Editing a minibinder against a putative methyltransferase

The target is a putative methyltransferase from Gluconacetobacter diazotrophicus.

Target sequence: MTTSAYERRKYATTLDHVGRGPFGLALELGCAIGIMSRALAARCDRLVAVDTAATALDHARRHCADCNRITFHRAFLPAEFPALRPGSCDLVVISELLYFLSPADIRRLADRVLAVRRPGGPIVLANWTGPTDTPCSGDDAATLFVARCRDRGLAMTVTAYHDGYRLDRLS

Starting binder: MDREKLEAQLRDIEERADRLEMSDRERRKYREAREKLDRAIDAEEDEIEIAWSLYKLEVVVGNVELRKQ

Predicted starting complex, target first:
């Protein structure tokens, strides 16, 4: 099938929105099988990558085995948010995660992200915009996250729609 | 492809799924994802495609587990 081809194109567009860096500490939430993790590692000193799926992380660790900048964590978000120093992350990427969460958990996740984010560091969201069987649509989930970040003082937001997904960049 | 690891991972997902009360919609999603994975394995698709299919199946199970919390 063409699933991996679609995902690779989306990752390339997402990386364009992220920018070249260099970044110090980056946080990737929803890293899946590690394809984007490998590309992000080239742009940062250290990457902390998180997913709930054990099989995906197993593949991600093998895919990225030659890169010692990446730490992969299995975690339920937001409850098991990784222990990072406040203000330490100058890039946060959240991929295909938010619409699985309740509105309350989206707001909790936003609060946790903002606590570890360095002021001025970009947050990039990637969310499917088609039909879902999830608590929120991709659009609603992204909108809730952005609204919470705005309530906390992030004034710069850019939204771009593509075929089947949206990207949001906040800073 | 490490066939033994794949089979162990699949057994783990199946055991997790067996412990859950899934809705009819959730069971259909599980079945569809399982069938897609089986077809990818039978067709000997490359490791990345099989990894994506396995991940999608685990996400179905994980979402049901998350709903229960």
């Amino acid at each position: 099938m063409t699933t991996s081809a679609y995902e690779r194109r989306k990752y390339a567009t997402t990386l364009d929105h992220v920018g070249r860096g260099p970044f110090g500490l980056a946080l990737e939430l929803g890293c899946a099988i590690g394809i984007m993790s490998r590309a992000l590692a080239a742009r940062c000193d250290r990457l902390v990558a998180v997913d709930t799926a054990a099989t995906a992380l197993d593949h991600a660790r093998r895919h990225c085995a030659d890169c010692n900048r990446i730490t992969f964590h299995r975690a339920f978000l937001p409850a098991e948010f990784p222990a990072l120093r406040p203000g330490s992350c100058d890039l946060v990427v959240i991929s295909e995660l938010l619409y699985f969460l309740s509105p309350a958990d989206i707001r909790r996740l936003a609060d946790r992200v903002l606590a570890v984010r360095r002021p001025g560091g970009p947050i990039v969201l990637a969310n499917w915009t088609g039909p879902t069987d999830t608590p929120c649509s991709g659009d609603d989930a992204a909108t809730l996250f952005v609204a919470r970040c705005r309530d906390r003082g992030l004034a710069m937001t850019v939204t771009a729609y593509h075929d089947g997904y949206r990207l949001d960049r906040l800073s | 492809m490490d066939r033994e690891k794949l089979e162990a991972q699949l057994r783990d997902i199946e055991e997790r799924a067996d412990r859950l009360e899934m809705s009819d919609r959730e069971r259909r999603k599980y079945r569809e994802a399982r069938e897609k994975l089986d077809r990818a394995i039978d067709a000997e698709e490359d490791e990345i495609e099989i990894a994506w299919s396995l991940y999608k199946l685990e996400v179905v199970v994980g979402n049901v587990e998350l709903r229960k919390q």

Every structure and binding outcome here comes from computation, not measurement.

The first candidate carries R34K, at a helix 2 arginine with no steady target contact. Relative to the starting baseline, predicted binding is about unchanged. Lys34 makes no steady contact either, which probably explains the tie, and the edit is not kept.

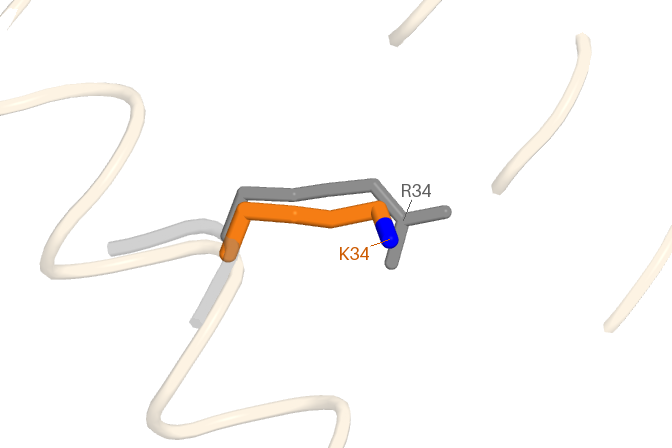
R34K, with the old side chain gray and the new one orange; target residues, otherwise blue, are too distant to appear. In every panel, a dashed line is a polar contact in that particular model; only those that persist from model to model count as bonds in the text.

N63F changes a helix 3 asparagine that rests against target Phe100. Against the baseline, this candidate wins on predicted affinity. Phe63 touches target Thr134 and Pro135 as well as Phe100, and binder Lys29 gains a salt bridge to target Asp133. In this design the ring may help by covering more nonpolar surface. N63F joins the baseline.

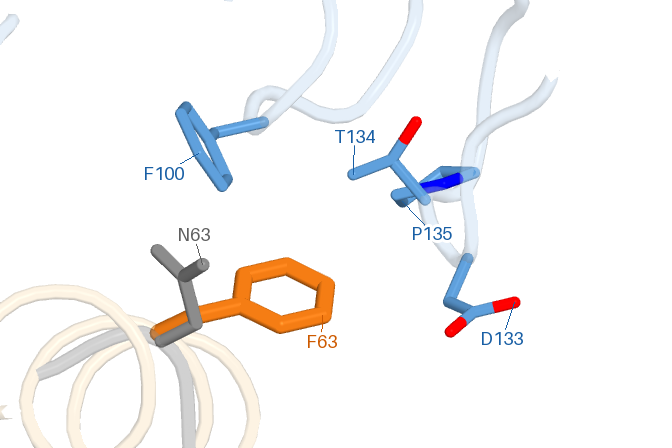
N63F with target Phe100, Asp133, Thr134 and Pro135.

E58R replaces a helix 3 glutamate that lies against target Ala53, Ala54 and Thr55, hydrogen bonding to the backbone of the last two and to the Thr55 side chain. What it produces is far weaker predicted binding. The binder can no longer be placed reliably. Target Ala54 and Thr55 begin a helix, where exposed backbone NH groups likely suit a negative charge over a positive one. The binder keeps Glu58.

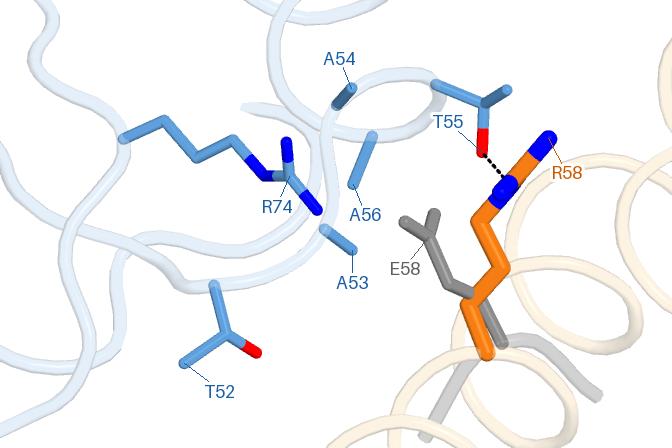
E58R with target Ala53, Ala54, Thr55 and Arg74.

Y55D removes a helix 3 ring that sits against target Ala32, Ala53 and Ala56. Relative to the baseline, modelled binding deteriorates sharply. No dependable bound arrangement emerges, plausibly because a small, charged side chain cannot cover this nonpolar patch. Binder Tyr55 stays.

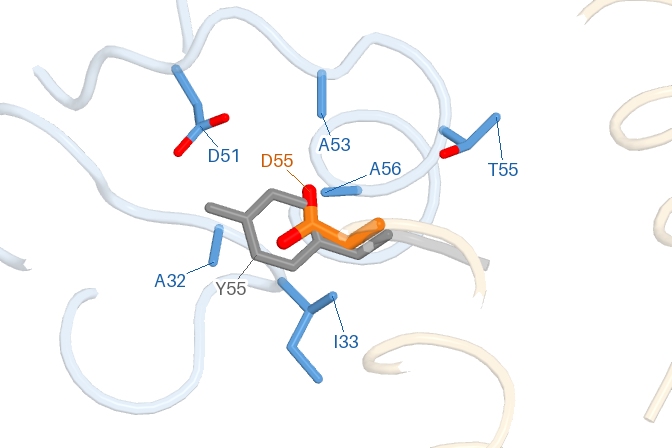
Y55D with target Ala32, Asp51, Ala53 and Ala56.

E49Q neutralizes a helix 3 glutamate that touches target Ser4. The candidate loses to the baseline on predicted affinity and is dropped. Gln49 still touches Ser4, while binder Trp52 loses contact with target Thr3. The acid may matter because Thr3 and Ser4 also begin a target helix.

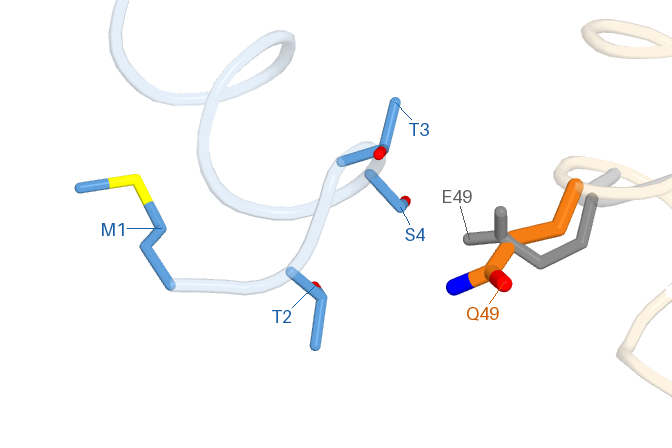
E49Q with target Thr2, Thr3 and Ser4.

The next candidate combines R16E, E58L and F63Y. Binder Arg16, in helix 1, lies near the like-charged target Arg74, while Glu58 bonds to target Ala54 and Thr55, and Phe63 covers the target's Phe100 patch. The result is much weaker predicted binding, and none of the edits is kept. Glu16 has no steady contact, Leu58 touches target Ala53 and Thr55 without hydrogen bonding, and Tyr63 reaches only Phe100. Salt bridges to target Asp58 and Arg62 also vanish. Losing the binder's acid at 58 is a likely cause, though it is not isolated here.

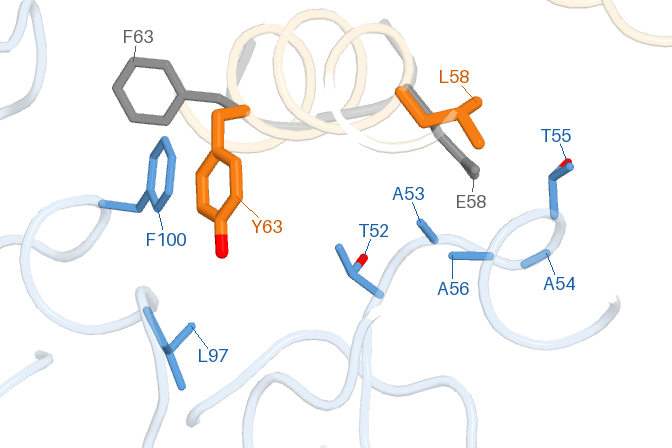
E58L and F63Y with target Ala53, Thr55 and Phe100.

K5R and L66Q come together. Binder Lys5, in helix 1, forms a salt bridge with target Asp58 near target Arg62, and Leu66, in helix 3, grazes target Phe100. Relative to the baseline, predicted binding improves. Arg5 keeps the bridge and now leans on Arg62, while Gln66 meets target Phe76 and hydrogen bonds to the backbone of target Leu77. Binder Ile48 and Glu49 gain contacts with target Ile35 and Thr2, respectively. Either edit could be responsible, and both carry forward.

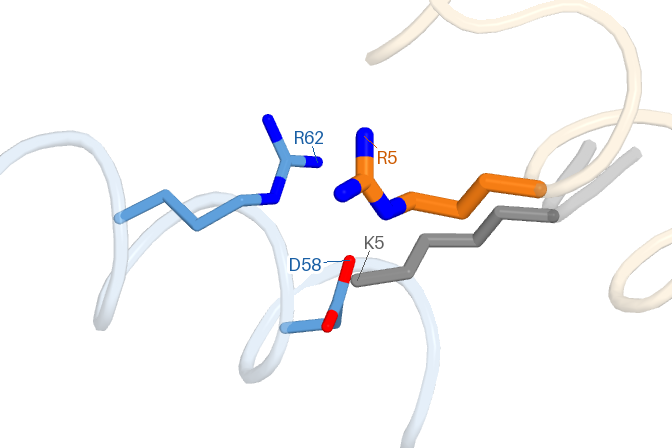
K5R with target Asp58 and Arg62.

L54M, E58K and Q66K all fall in helix 3, where Leu54 and Glu58 contact target Thr55 and Gln66 contacts target Phe76. Against the baseline, this candidate loses heavily on computed affinity and is discarded. Its placement is too uncertain to assign contacts. A positive charge at binder position 58 echoes E58R, although the other edits may contribute.

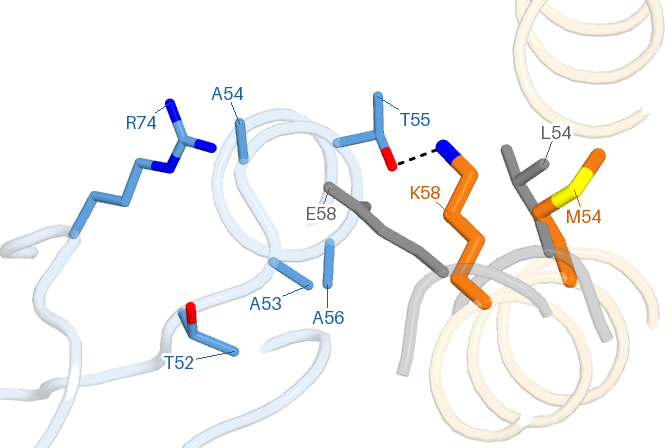
E58K and L54M with target Ala53, Ala54 and Thr55.

E47Q, Y55E and F63R also alter helix 3. Glu47 forms a salt bridge with target Arg62, Tyr55 covers the alanine patch and now hydrogen bonds to target Asp51, and Phe63 touches target Phe100 and Pro135. What they produce is far weaker modelled binding, so the baseline stands. Gln47 loses the bridge, Arg63 retains only Phe100, and Glu55 brings its charge close to Asp51. Repulsion and lost ring packing would fit the Y55D result, but the effects cannot be separated.

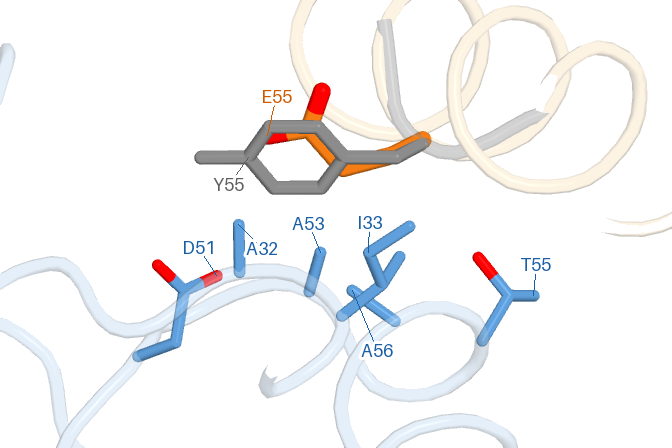
Y55E with target Ala32, Asp51, Ala53 and Ala56.

Next come I13R, R16K and E49D. In helix 1, Ile13 brushes target Thr55 and Arg16 sits near target Arg74; binder Glu49 now hydrogen bonds to target Thr2, Thr3 and Ser4. Predicted binding deteriorates greatly from the baseline, and the edits are dropped. Arg13 bonds to Thr55, Lys16 remains near Arg74, and Asp49 bonds only to Ser4. Binder Arg5 also loses its salt bridge. The shorter reach of aspartate may be part of the cost.

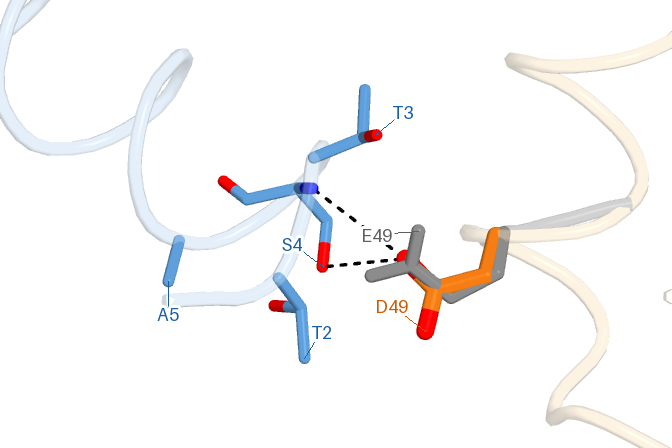
E49D with target Thr2, Thr3 and Ser4.

E49P and E65I replace that same hydrogen-bonding glutamate and another in helix 3 that only skims target Phe76. The candidate loses to the baseline by a wide margin in predicted affinity. Pro49 has no steady contact, Ile65 still only skims Phe76, and binder Trp52 loses target Ser4. Proline cannot supply the glutamate's hydrogen bonds and may distort the helix. Neither edit is kept.

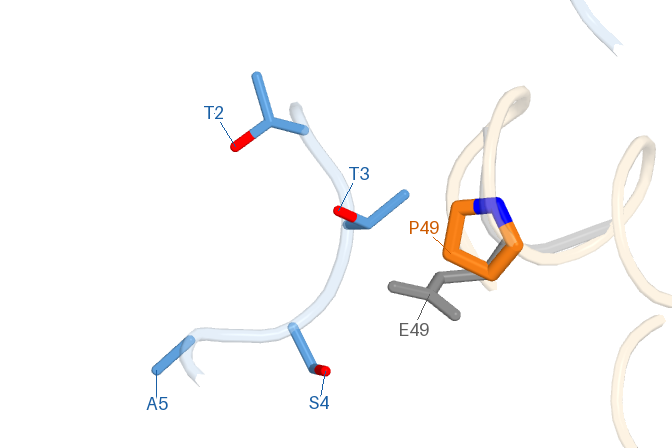
E49P with target Thr2, Thr3 and Ser4.

E58H changes only the glutamate bonded to target Ala54 and Thr55. It produces much weaker predicted binding than the baseline and is rejected. His58 touches only target Ala53, and binder Gln9 loses its hydrogen bond to target Asp58. A bulky, mostly neutral ring seems a poor substitute for an acid here.

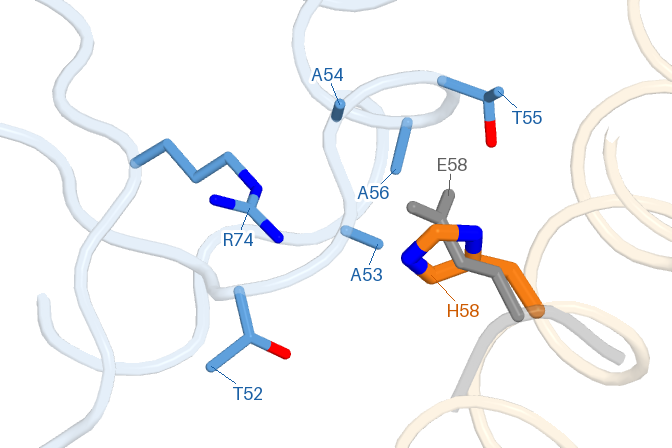
E58H with target Ala53, Ala54 and Thr55.

W52L, L54I and E58Q follow. Trp52, in helix 3, spans target Thr3, Ser4, Glu7, Tyr11, Ala32 and Ile33, while binder Leu54 and Glu58 meet target Thr55. Relative to the baseline, computed binding deteriorates steeply. Leu52 picks up target Ile35 but misses Tyr11 and Ala32, Ile54 has no steady contact, and Gln58 keeps only a hydrogen bond to Thr55. Reduced packing and the missing charge could both matter. Nothing carries forward.

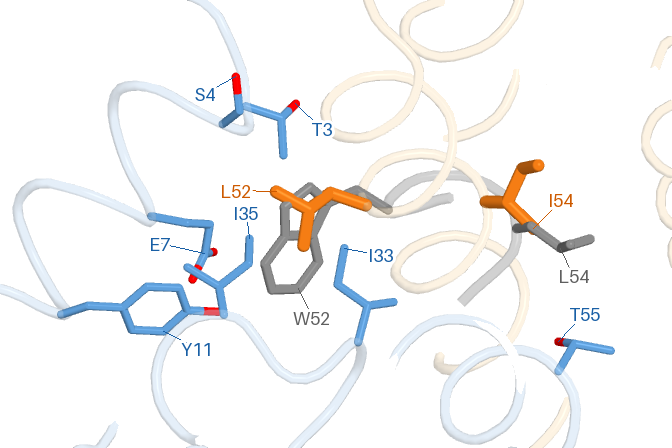
W52L and L54I with target Glu7, Tyr11, Ile33 and Thr55.

E49F and F63M replace the glutamate bonded to the target's N-terminal residues and the ring on target Phe100 and Pro135. Against the baseline, the pair loses on predicted affinity and is set aside. Phe49 finds no steady partner, Met63 touches only Phe100, and binder Trp52 loses target Thr3 and Ser4. This is consistent with a preference for glutamate at 49, though Met63 may share the cost.

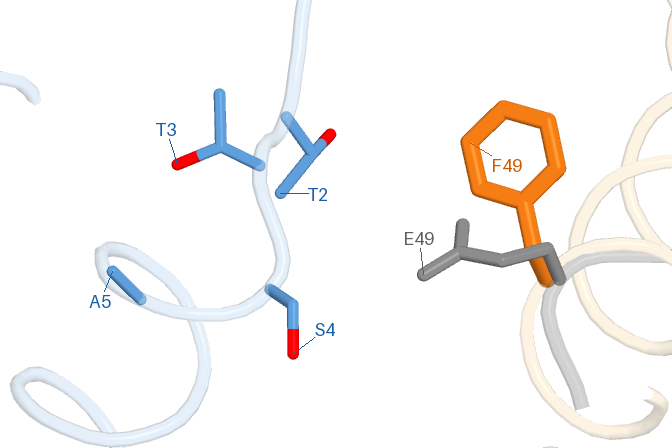
E49F with target Thr2, Thr3 and Ser4.

I48E, E58D and G62I run along helix 3. Ile48 touches target Ile33 and Ile35, Glu58 bonds to target Ala54 and Thr55, and Gly62 scarcely reaches target Phe76. What they produce is tighter predicted binding, and all three enter the baseline. Glu48 forms a salt bridge with target Arg8 and a hydrogen bond to target Ser4, and Ile62 settles against target Thr52 and Ala53. Binder Asp58 gives up the backbone bonds but keeps its charge and a bond to Thr55. The new contacts may offset that loss, so aspartate itself need not be an improvement.

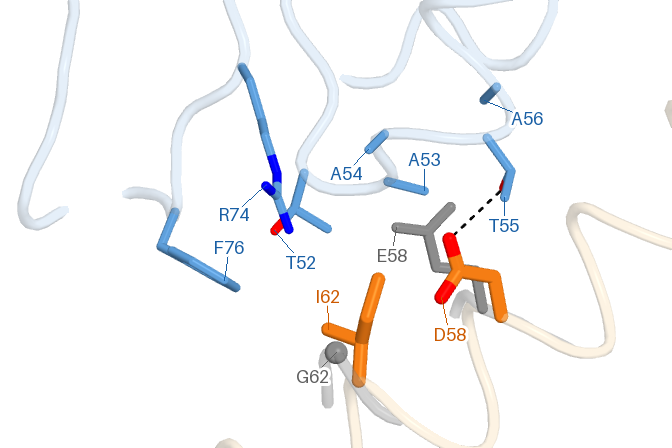
E58D and G62I with target Thr52, Ala53, Thr55 and Phe76.

F63N restores the original asparagine in place of the ring on target Phe100 and Pro135. Relative to the baseline, predicted binding stays about the same, and Phe63 is retained. Asn63 touches only Phe100. The contacts do not explain why the ring helps earlier yet matters little here.

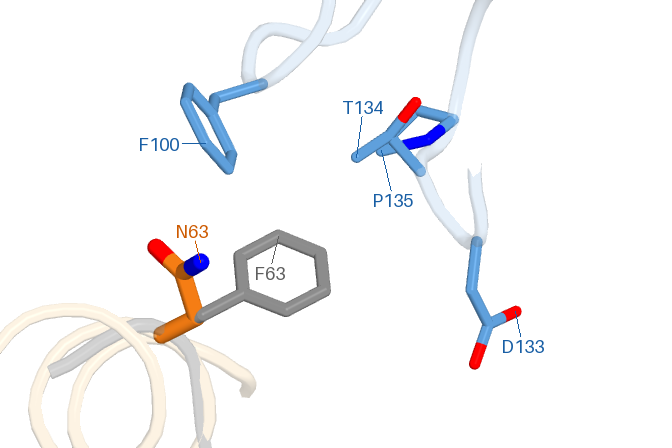
F63N with target Phe100, Asp133, Thr134 and Pro135.

The best design carries K5R, I48E, E58D, G62I, F63 from the N63F edit, and L66Q, and is predicted to bind far better than the start, with a confidently modelled interface.

Final binder: MDRERLEAQLRDIEERADRLEMSDRERRKYREAREKLDRAIDAEEDEEEIAWSLYKLDVVVIFVEQRKQ

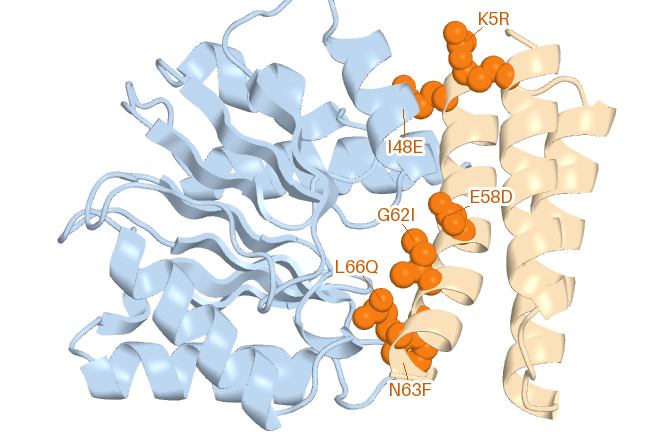
The final complex, with the target pale blue, the binder pale orange and side chains that differ from the start as orange spheres.

The predictions favor an interface carried by binder helix 3. The clearest preferences are an acid at 58 beside target Thr55, tyrosine at 55 over the alanine patch, and glutamate at 49 by the target's N-terminus. Binder Trp52 makes broad contacts and looks worth preserving, though it is never edited alone. Glutamate at 48, isoleucine at 62, arginine at 5 and glutamine at 66 are favored as parts of combined edits, while the benefit of phenylalanine at 63 depends on the rest of the design. The predictions argue against a positive or neutral side chain at 58, an acid at 55, and neutralizing or, less certainly, shortening the glutamate at 49.